A binder for this site on the glyoxalase-like domain-containing protein from Aquimarina had to cover two kinds of chemistry at once. Aromatic and aliphatic side chains, which favor burial, lay across strands and loops among charged groups that are costly to take out of water without a partner. All structures and outcomes here were predicted by computation, and none was measured.

The target sequence: MSKLFSHASCVLPVSNIDRSIEFYTNKLGFEVTFSWNTPIDYAIVKRENIEIHLTLKEGYEKDEFIHTNIYVFVNDIQLLHEEYTSKHVTFYRDLNDQEYGMTDFDIMDLDGHILTFGMIN

The starting binder, a helical miniprotein of 92 residues: PSEEQREELRRMIQANIAMVEQLQQKFAGVDNPQIHELLAKQKKYAQKQLREINSGNLSDKEFKKLYRAASRFHALLQRLPPHLEQIIAEES

Computed backbone of the complex, before any changes:
Amino acid sequence: MSKLFSHASCVLPVSNIDRSIEFYTNKLGFEVTFSWNTPIDYAIVKRENIEIHLTLKEGYEKDEFIHTNIYVFVNDIQLLHEEYTSKHVTFYRDLNDQEYGMTDFDIMDLDGHILTFGMIN
Amino acid sequence: PSEEQREELRRMIQANIAMVEQLQQKFAGVDNPQIHELLAKQKKYAQKQLREINSGNLSDKEFKKLYRAASRFHALLQRLPPHLEQIIAEES
């Protein structure tokens, strides 16, 4: 019997979608699986099981205190950290063992959205 | 930080405590001491954050740091249930 529901994904507003696509693909290793319109105003980027939708919102500005934060569980945090280091990714918060039992780091995208990559200690 | 900002952060930290308690209830019957130890650490962490916001003397810089940490923890807790279920399923 087929499942009634298929999937859902988060949608992140971005101020410059071409630059955001470059960031997610060239720096973070995602690939574009679909995009809408010419010029592009919506894109889907995916890496393995992680899918993020980017929607163009001209004039979007990040909030000083409120950040979108996506927590991504990683099976080998050291390997991922080494990859991003070799690609000269700037870590918003560098790799560390946290009191809450995870080893994780933060990447901030061009619009202030935070991706935290983490593994249970 | 403003009183409105402090109340917003306090609400999030209290929500994080409630989320950890809910996780502890959900996984109470699971024979996996590593999961129980993880959730205990997380409960202590959230309670520590509550004491920090209640201390009353955070600079703007200290407030932003606490806000970011509480937000990261909130995002972790939201996604933790399916991750723990996957770990449990892989043990069988």

The first design carried Q42F, in the binder's second helix, where Gln42 had rested against the target's Tyr100 and hydrogen-bonded to its backbone. The predicted effect was unfavorable for binding. Phe42 touched the target's Tyr100 and Met102 but could not make the hydrogen bond, and binder Arg72 also lost its bond to Tyr100. The added nonpolar contact probably did not repay these losses, and the starting binder remained the working design.

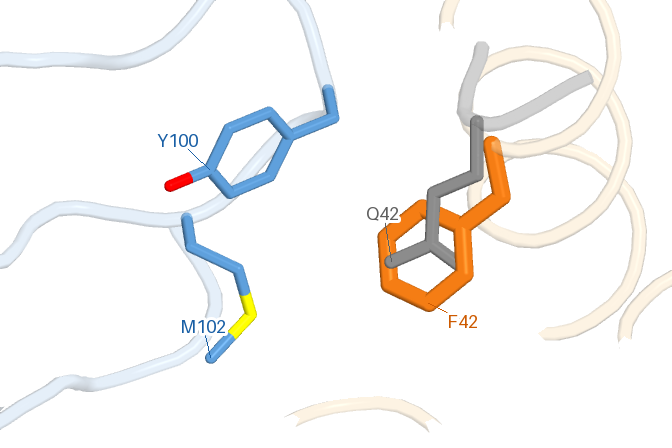
Q42F beside target Tyr100 and Met102, with the old side chain in gray, the new one in orange and target residues in blue. Here and below, any dashes link polar atoms that lie close in one sampled model; the text follows the consensus of the predictions, so the two can differ.

R72Y changed the third helix. Binder Arg72 had formed a salt bridge with the target's Asp106, hydrogen-bonded to Tyr100, and lain against Thr116 and the like-charged Arg93. With R72Y in place, predicted binding fell sharply. The binder could not be placed reliably, so no new contacts could be read. Removing the positive partner of Asp106 was a plausible cause, and Arg72 stayed.

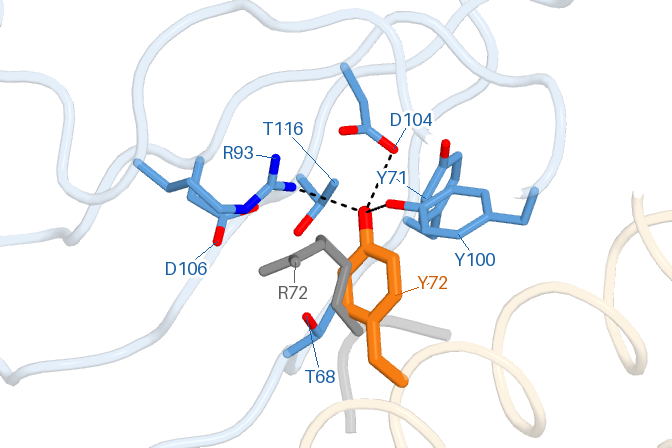
R72Y with target residues including Arg93, Tyr100, Asp106 and Thr116.

Also in the third helix, K64Y replaced a lysine that had touched the target's loop residues Glu64 and Phe65, forming a salt bridge with the former. Predicted affinity increased relative to the working design. Tyr64 lay against Phe65, while the salt bridge disappeared and binder Phe63 lost its own contact with that ring. Aromatic packing may have been worth more here than an ion pair competing with water. This became the working design.

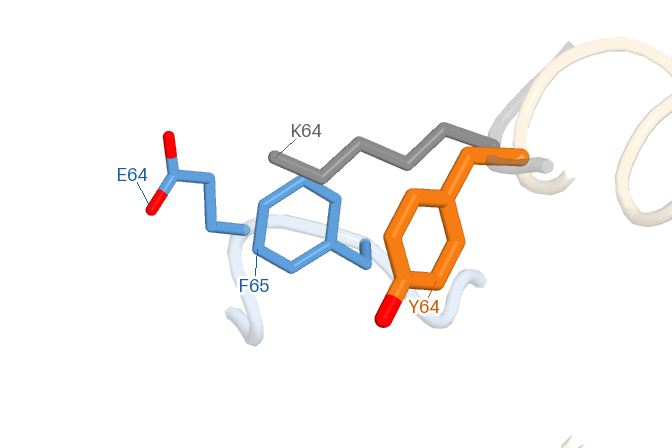
K64Y with target Glu64 and Phe65.

Y45F removed the hydroxyl from a second-helix tyrosine that had leaned on the target's Glu99 and Tyr100. When it was modeled, the stability of the complex was essentially unaffected. Phe45 kept the same neighbors, suggesting that the hydroxyl contributed little. Elsewhere, binder Tyr64 gained hydrogen bonds to the target's His67 and Tyr92, without evident benefit. The mutation was not kept.

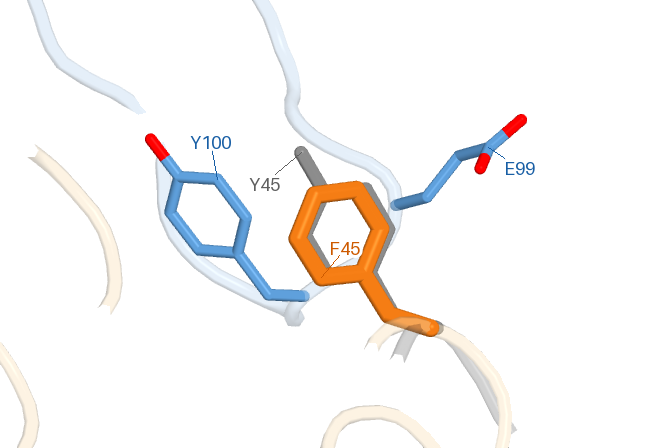
Y45F with target Glu99 and Tyr100.

Y45W put a larger ring in place of that same tyrosine, beside the target's Glu99 and Tyr100. The predicted effect on binding was about neutral. Trp45 reached no new partners, so the position seemed to have room for extra bulk but little use for it. The working design was unchanged.

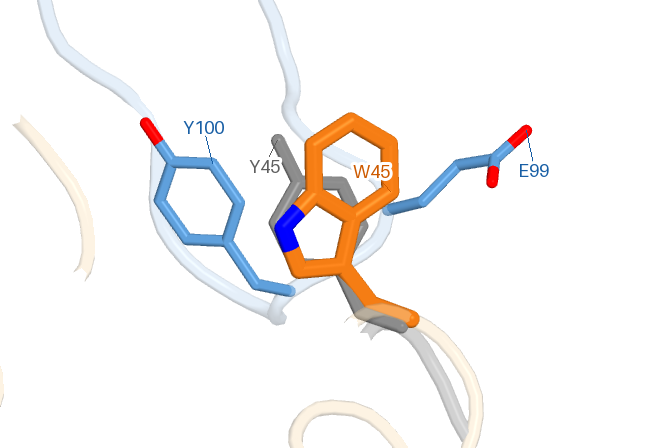
Y45W with target Glu99 and Tyr100.

L76W altered a third-helix leucine that had nestled among the target's Tyr71, Phe73, Tyr100 and Met102. With tryptophan in place, predicted binding dropped steeply. No trustworthy binding arrangement emerged. The indole was probably too large for a hydrophobic patch that leucine already fitted, and Leu76 was retained.

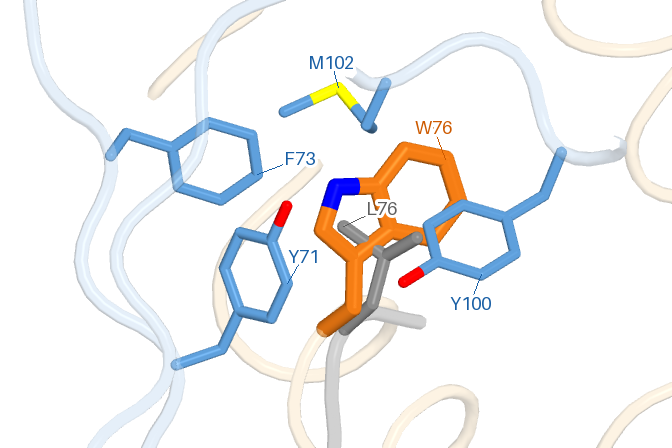
L76W among target Tyr71, Phe73, Tyr100 and Met102.

The next design combined K41R in the second helix with R68Q and L80I in the third. Lys41 had only grazed the target's Glu99 and Gly101, Arg68 had lain against Tyr92, and Leu80 against Phe73. Predicted affinity decreased greatly relative to the working design. Yet Arg41 hydrogen-bonded to the backbone of target Gln98, Gln68 bonded to His67 and Tyr92, and Ile80 still met Phe73. These contacts did not explain the loss, and no single mutation could be blamed. All three were dropped.

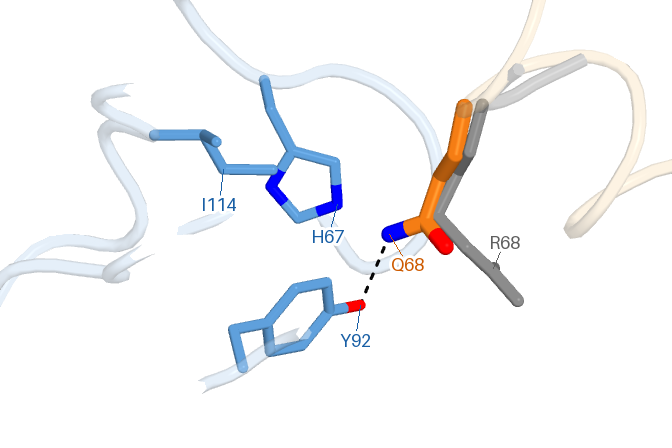
R68Q with target His67, Tyr92 and Ile114.

A75P changed a small residue in the third helix that had sat against the target's Asn69. When it was modeled, the complex was strongly destabilized, and the binder's position became uncertain. Proline lacks the amide hydrogen needed for helical hydrogen bonding, so it probably distorted the helix carrying binder Arg72 and Leu76. Ala75 stayed.

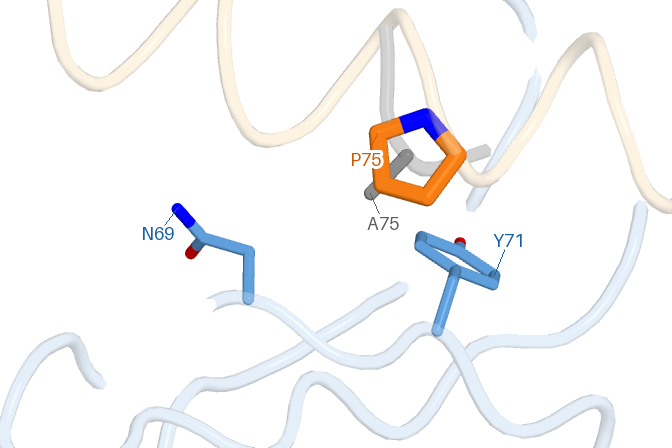
A75P with target Asn69 and Tyr71.

R72F returned to the arginine that had paired with the target's Asp106 and contacted Arg93, Tyr100 and Thr116. The predicted effect was highly unfavorable for binding. Phe72 lay against the target's Thr68, Tyr71 and Tyr100, without the salt bridge or hydrogen bond. Binder Gln34 and Arg79 picked up contacts, but Arg68, Ala75 and Leu76 lost their hold on the target's Tyr92, Asn69 and Met102, respectively. As with tyrosine, a neutral ring seemed unable to replace arginine's charge and reach, and the design was set aside.

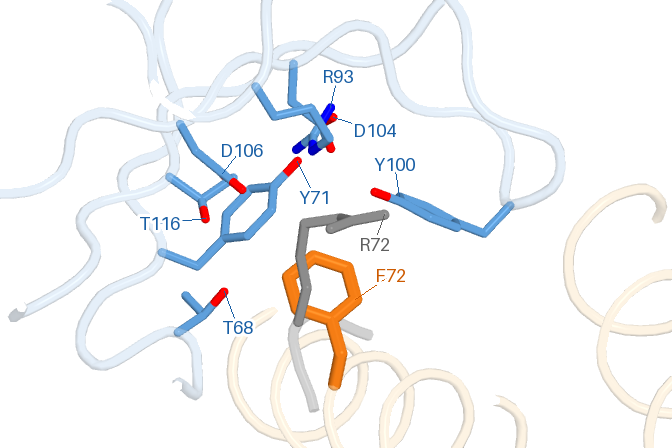
R72F with target residues including Thr68, Tyr71, Tyr100 and Asp106.

E8A in the first helix was then combined with Y45F and E52I in the second. Neither glutamate had made lasting contact with the target, while Tyr45 had rested on its Glu99 and Tyr100. With these in place, predicted binding rose. Phe45 kept the same partners, and Ala8 and Ile52 found none, so the contacts did not explain the gain. Since Y45F alone had been neutral, the other mutations may have helped through the binder's fold, or by removing negative charge opposite a partly acidic site. All three entered the working design.

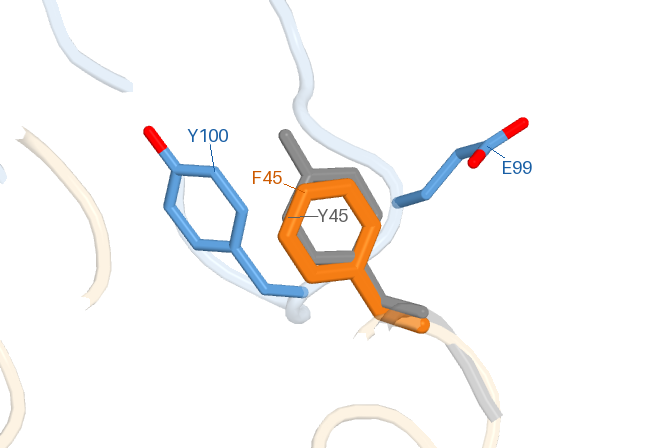
Y45F with target Glu99 and Tyr100, in the design that also carried E8A and E52I.

Another design joined K48R in the second helix to S71F, R72Q and R79Q in the third. Lys48 had formed a salt bridge with the target's Glu99, Ser71 had brushed Asn69, Arg72 had paired with Asp106, and Arg79 had touched Phe73. Predicted affinity fell far below that of the working design. Arg48 preserved its bridge, Phe71 pressed against Asn69, and Gln79 still met Phe73. Gln72 touched Asn69 and hydrogen-bonded to the target's Tyr100, Asp106 and Thr116, but carried no charge. That fitted the earlier losses at position 72, although the cause was not isolated. Nothing was kept.

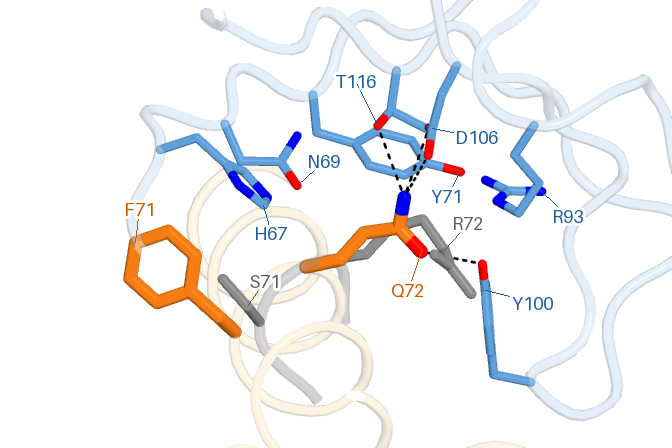
R72Q and S71F with target residues including Asn69, Tyr100, Asp106 and Thr116.

L38F and Q42E in the second helix came together with R79P and L84I further along the chain. Leu38 had covered the target's Gly101 and Ile120, Gln42 had bonded to the Tyr100 backbone, Arg79 had touched Phe73, and Leu84 had just reached Ile120. When this set was modeled, the complex was severely destabilized, with no dependable placement of the binder. Proline within the third helix was one suspect, but added bulk at 38 or a new charge at 42 could also have contributed. The set was discarded.

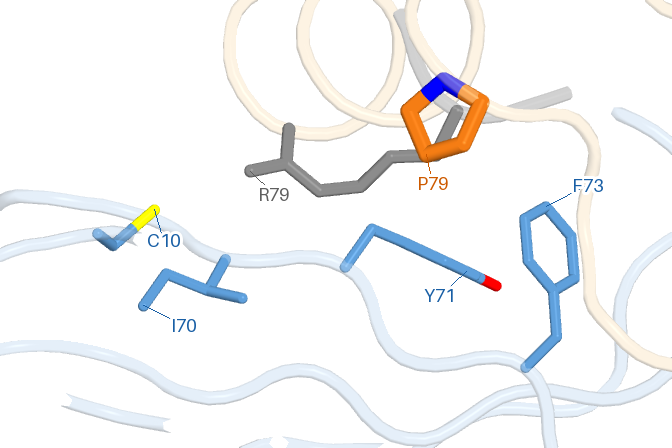
R79P, laid onto the working design's pose, with target Cys10, Ile70, Tyr71 and Phe73.

The following design carried F45L, R79T and L84M. Phe45 had lain against the target's Glu99 and Tyr100, Arg79 against Phe73, and Leu84 only faintly against Ile120. The predicted effect was very unfavorable for binding. Each replacement kept the same neighbors, though binder Leu38 lost Ile120 and Arg72 gained a hydrogen bond to target Gln98. Losing the ring at 45, or threonine's low helical preference, might have mattered, but the contacts gave no clear answer. The working design stood.

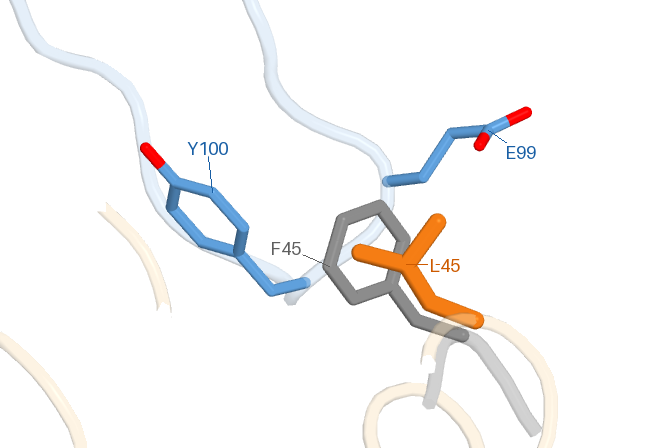
F45L with target Glu99 and Tyr100.

Y64K restored the original lysine in place of Tyr64, which in the working design touched the target's Phe65 and hydrogen-bonded to His67 and Tyr92. With Y64K in place, predicted binding stayed roughly level. Lys64 gave up those bonds, kept Phe65 and regained the salt bridge with target Glu64. The two sets of contacts seemed comparable here, so tyrosine's earlier advantage may have depended on the surrounding sequence. Tyr64 remained.

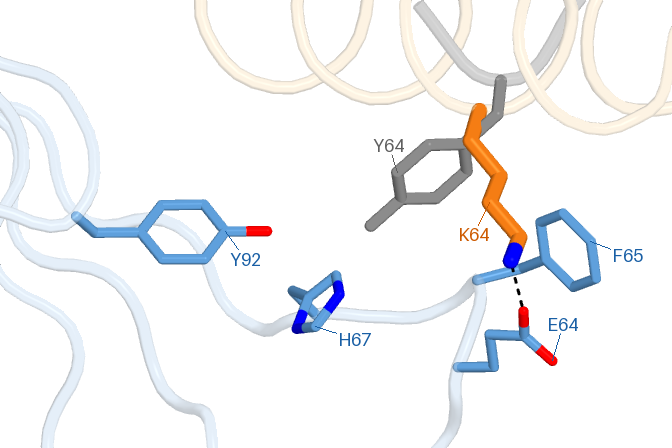
Y64K with target Glu64, Phe65, His67 and Tyr92.

Y64K was next combined with Q5R in the first helix and F63H and R79V in the third. In the working design, Gln5 and Phe63 had no persistent target partners, Tyr64 met the target's Phe65, His67 and Tyr92, and Arg79 touched Phe73. Predicted affinity increased relative to that design. Arg5 and Lys64 formed salt bridges with the target's Asp63 and Glu64, respectively, and joined binder His63, Pro1 and Asp60 around Phe65, although Asp60 came near the like-charged Glu64. Val79 touched the target's Tyr71 as well as Phe73. A better grip on the acidic loop and the aromatic patch was a reasonable explanation, but no one mutation could take the credit. All four were carried forward.

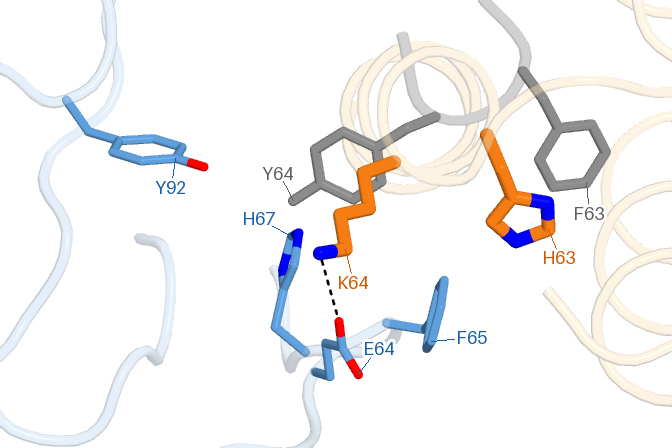
Y64K and F63H with target Glu64, Phe65, His67 and Tyr92.

Y67R, R68I, F73Y and L76F all changed the third helix. Binder Tyr67 had lain along the target's Phe65, Ile66 and His67, bonding to the His67 backbone. Arg68 had touched Tyr92, binder Phe73 had touched Tyr100, and Leu76 had occupied the hydrophobic patch. When the set was modeled, the complex was destabilized. Arg67 hydrogen-bonded to the target's loop but lost Ile66, Ile68 met His67 and Tyr92, and Tyr73 and Phe76 kept their predecessors' partners. Binder Arg5 lost its salt bridge and Pro1 left Phe65, so a loosened hold on the loop may have contributed, though the responsible mutation was unclear. None was adopted.

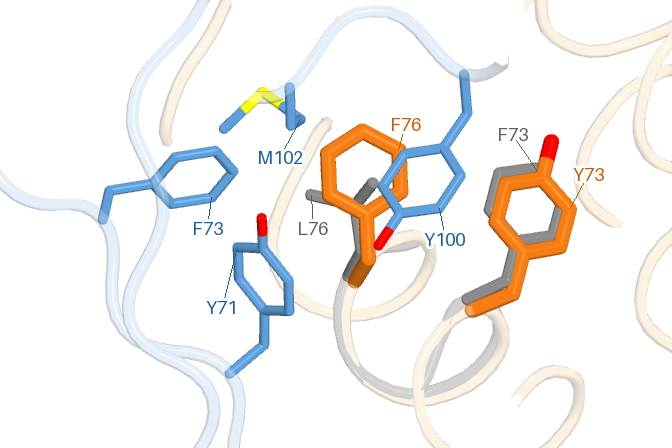
L76F and F73Y with target Tyr71, Phe73, Tyr100 and Met102.

The best design overall therefore carried Q5R, E8A, Y45F, E52I, F63H and R79V, with position 64 back to lysine. It was predicted to bind far better than the starting binder, through a confidently modeled interface.

Its sequence: PSEERREALRRMIQANIAMVEQLQQKFAGVDNPQIHELLAKQKKFAQKQLRIINSGNLSDKEHKKLYRAASRFHALLQVLPPHLEQIIAEES

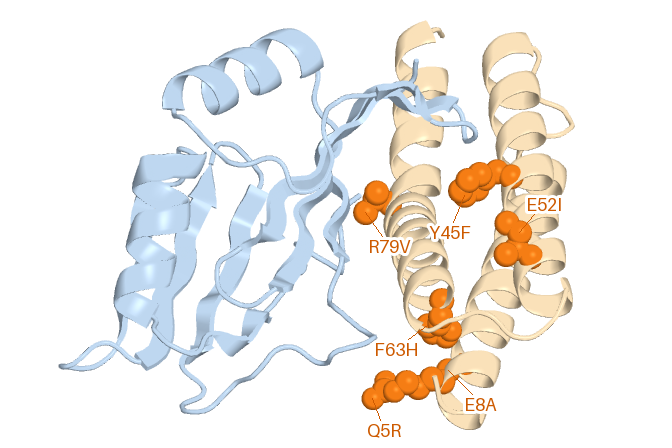
The final complex, with the target in pale blue, the binder in pale orange and side chains that differ from the start as orange spheres.

For this target, the predictions favored a third helix with arginine at 72, paired with the target's Asp106 and Tyr100, and a moderately sized leucine at 76 among Tyr71, Phe73, Tyr100 and Met102. Binder Val79, Leu80 and His83 completed the cover over that patch. In the second helix, they favored a hydrogen-bonding glutamine at 42 and accepted any of the three aromatics tried at 45, with Leu38 against the target's Ile120 and Lys48 opposite Glu99. At the acidic loop, the favored arrangement surrounded the target's Phe65 with binder side chains, including His63 and Tyr67, and offered positive charges from positions 5 and 64, though tyrosine also served at 64. The predictions argued against neutral replacements at 72, tryptophan at 76, phenylalanine at 42 and proline within the third helix, and showed that added hydrogen bonds did not by themselves make a better design.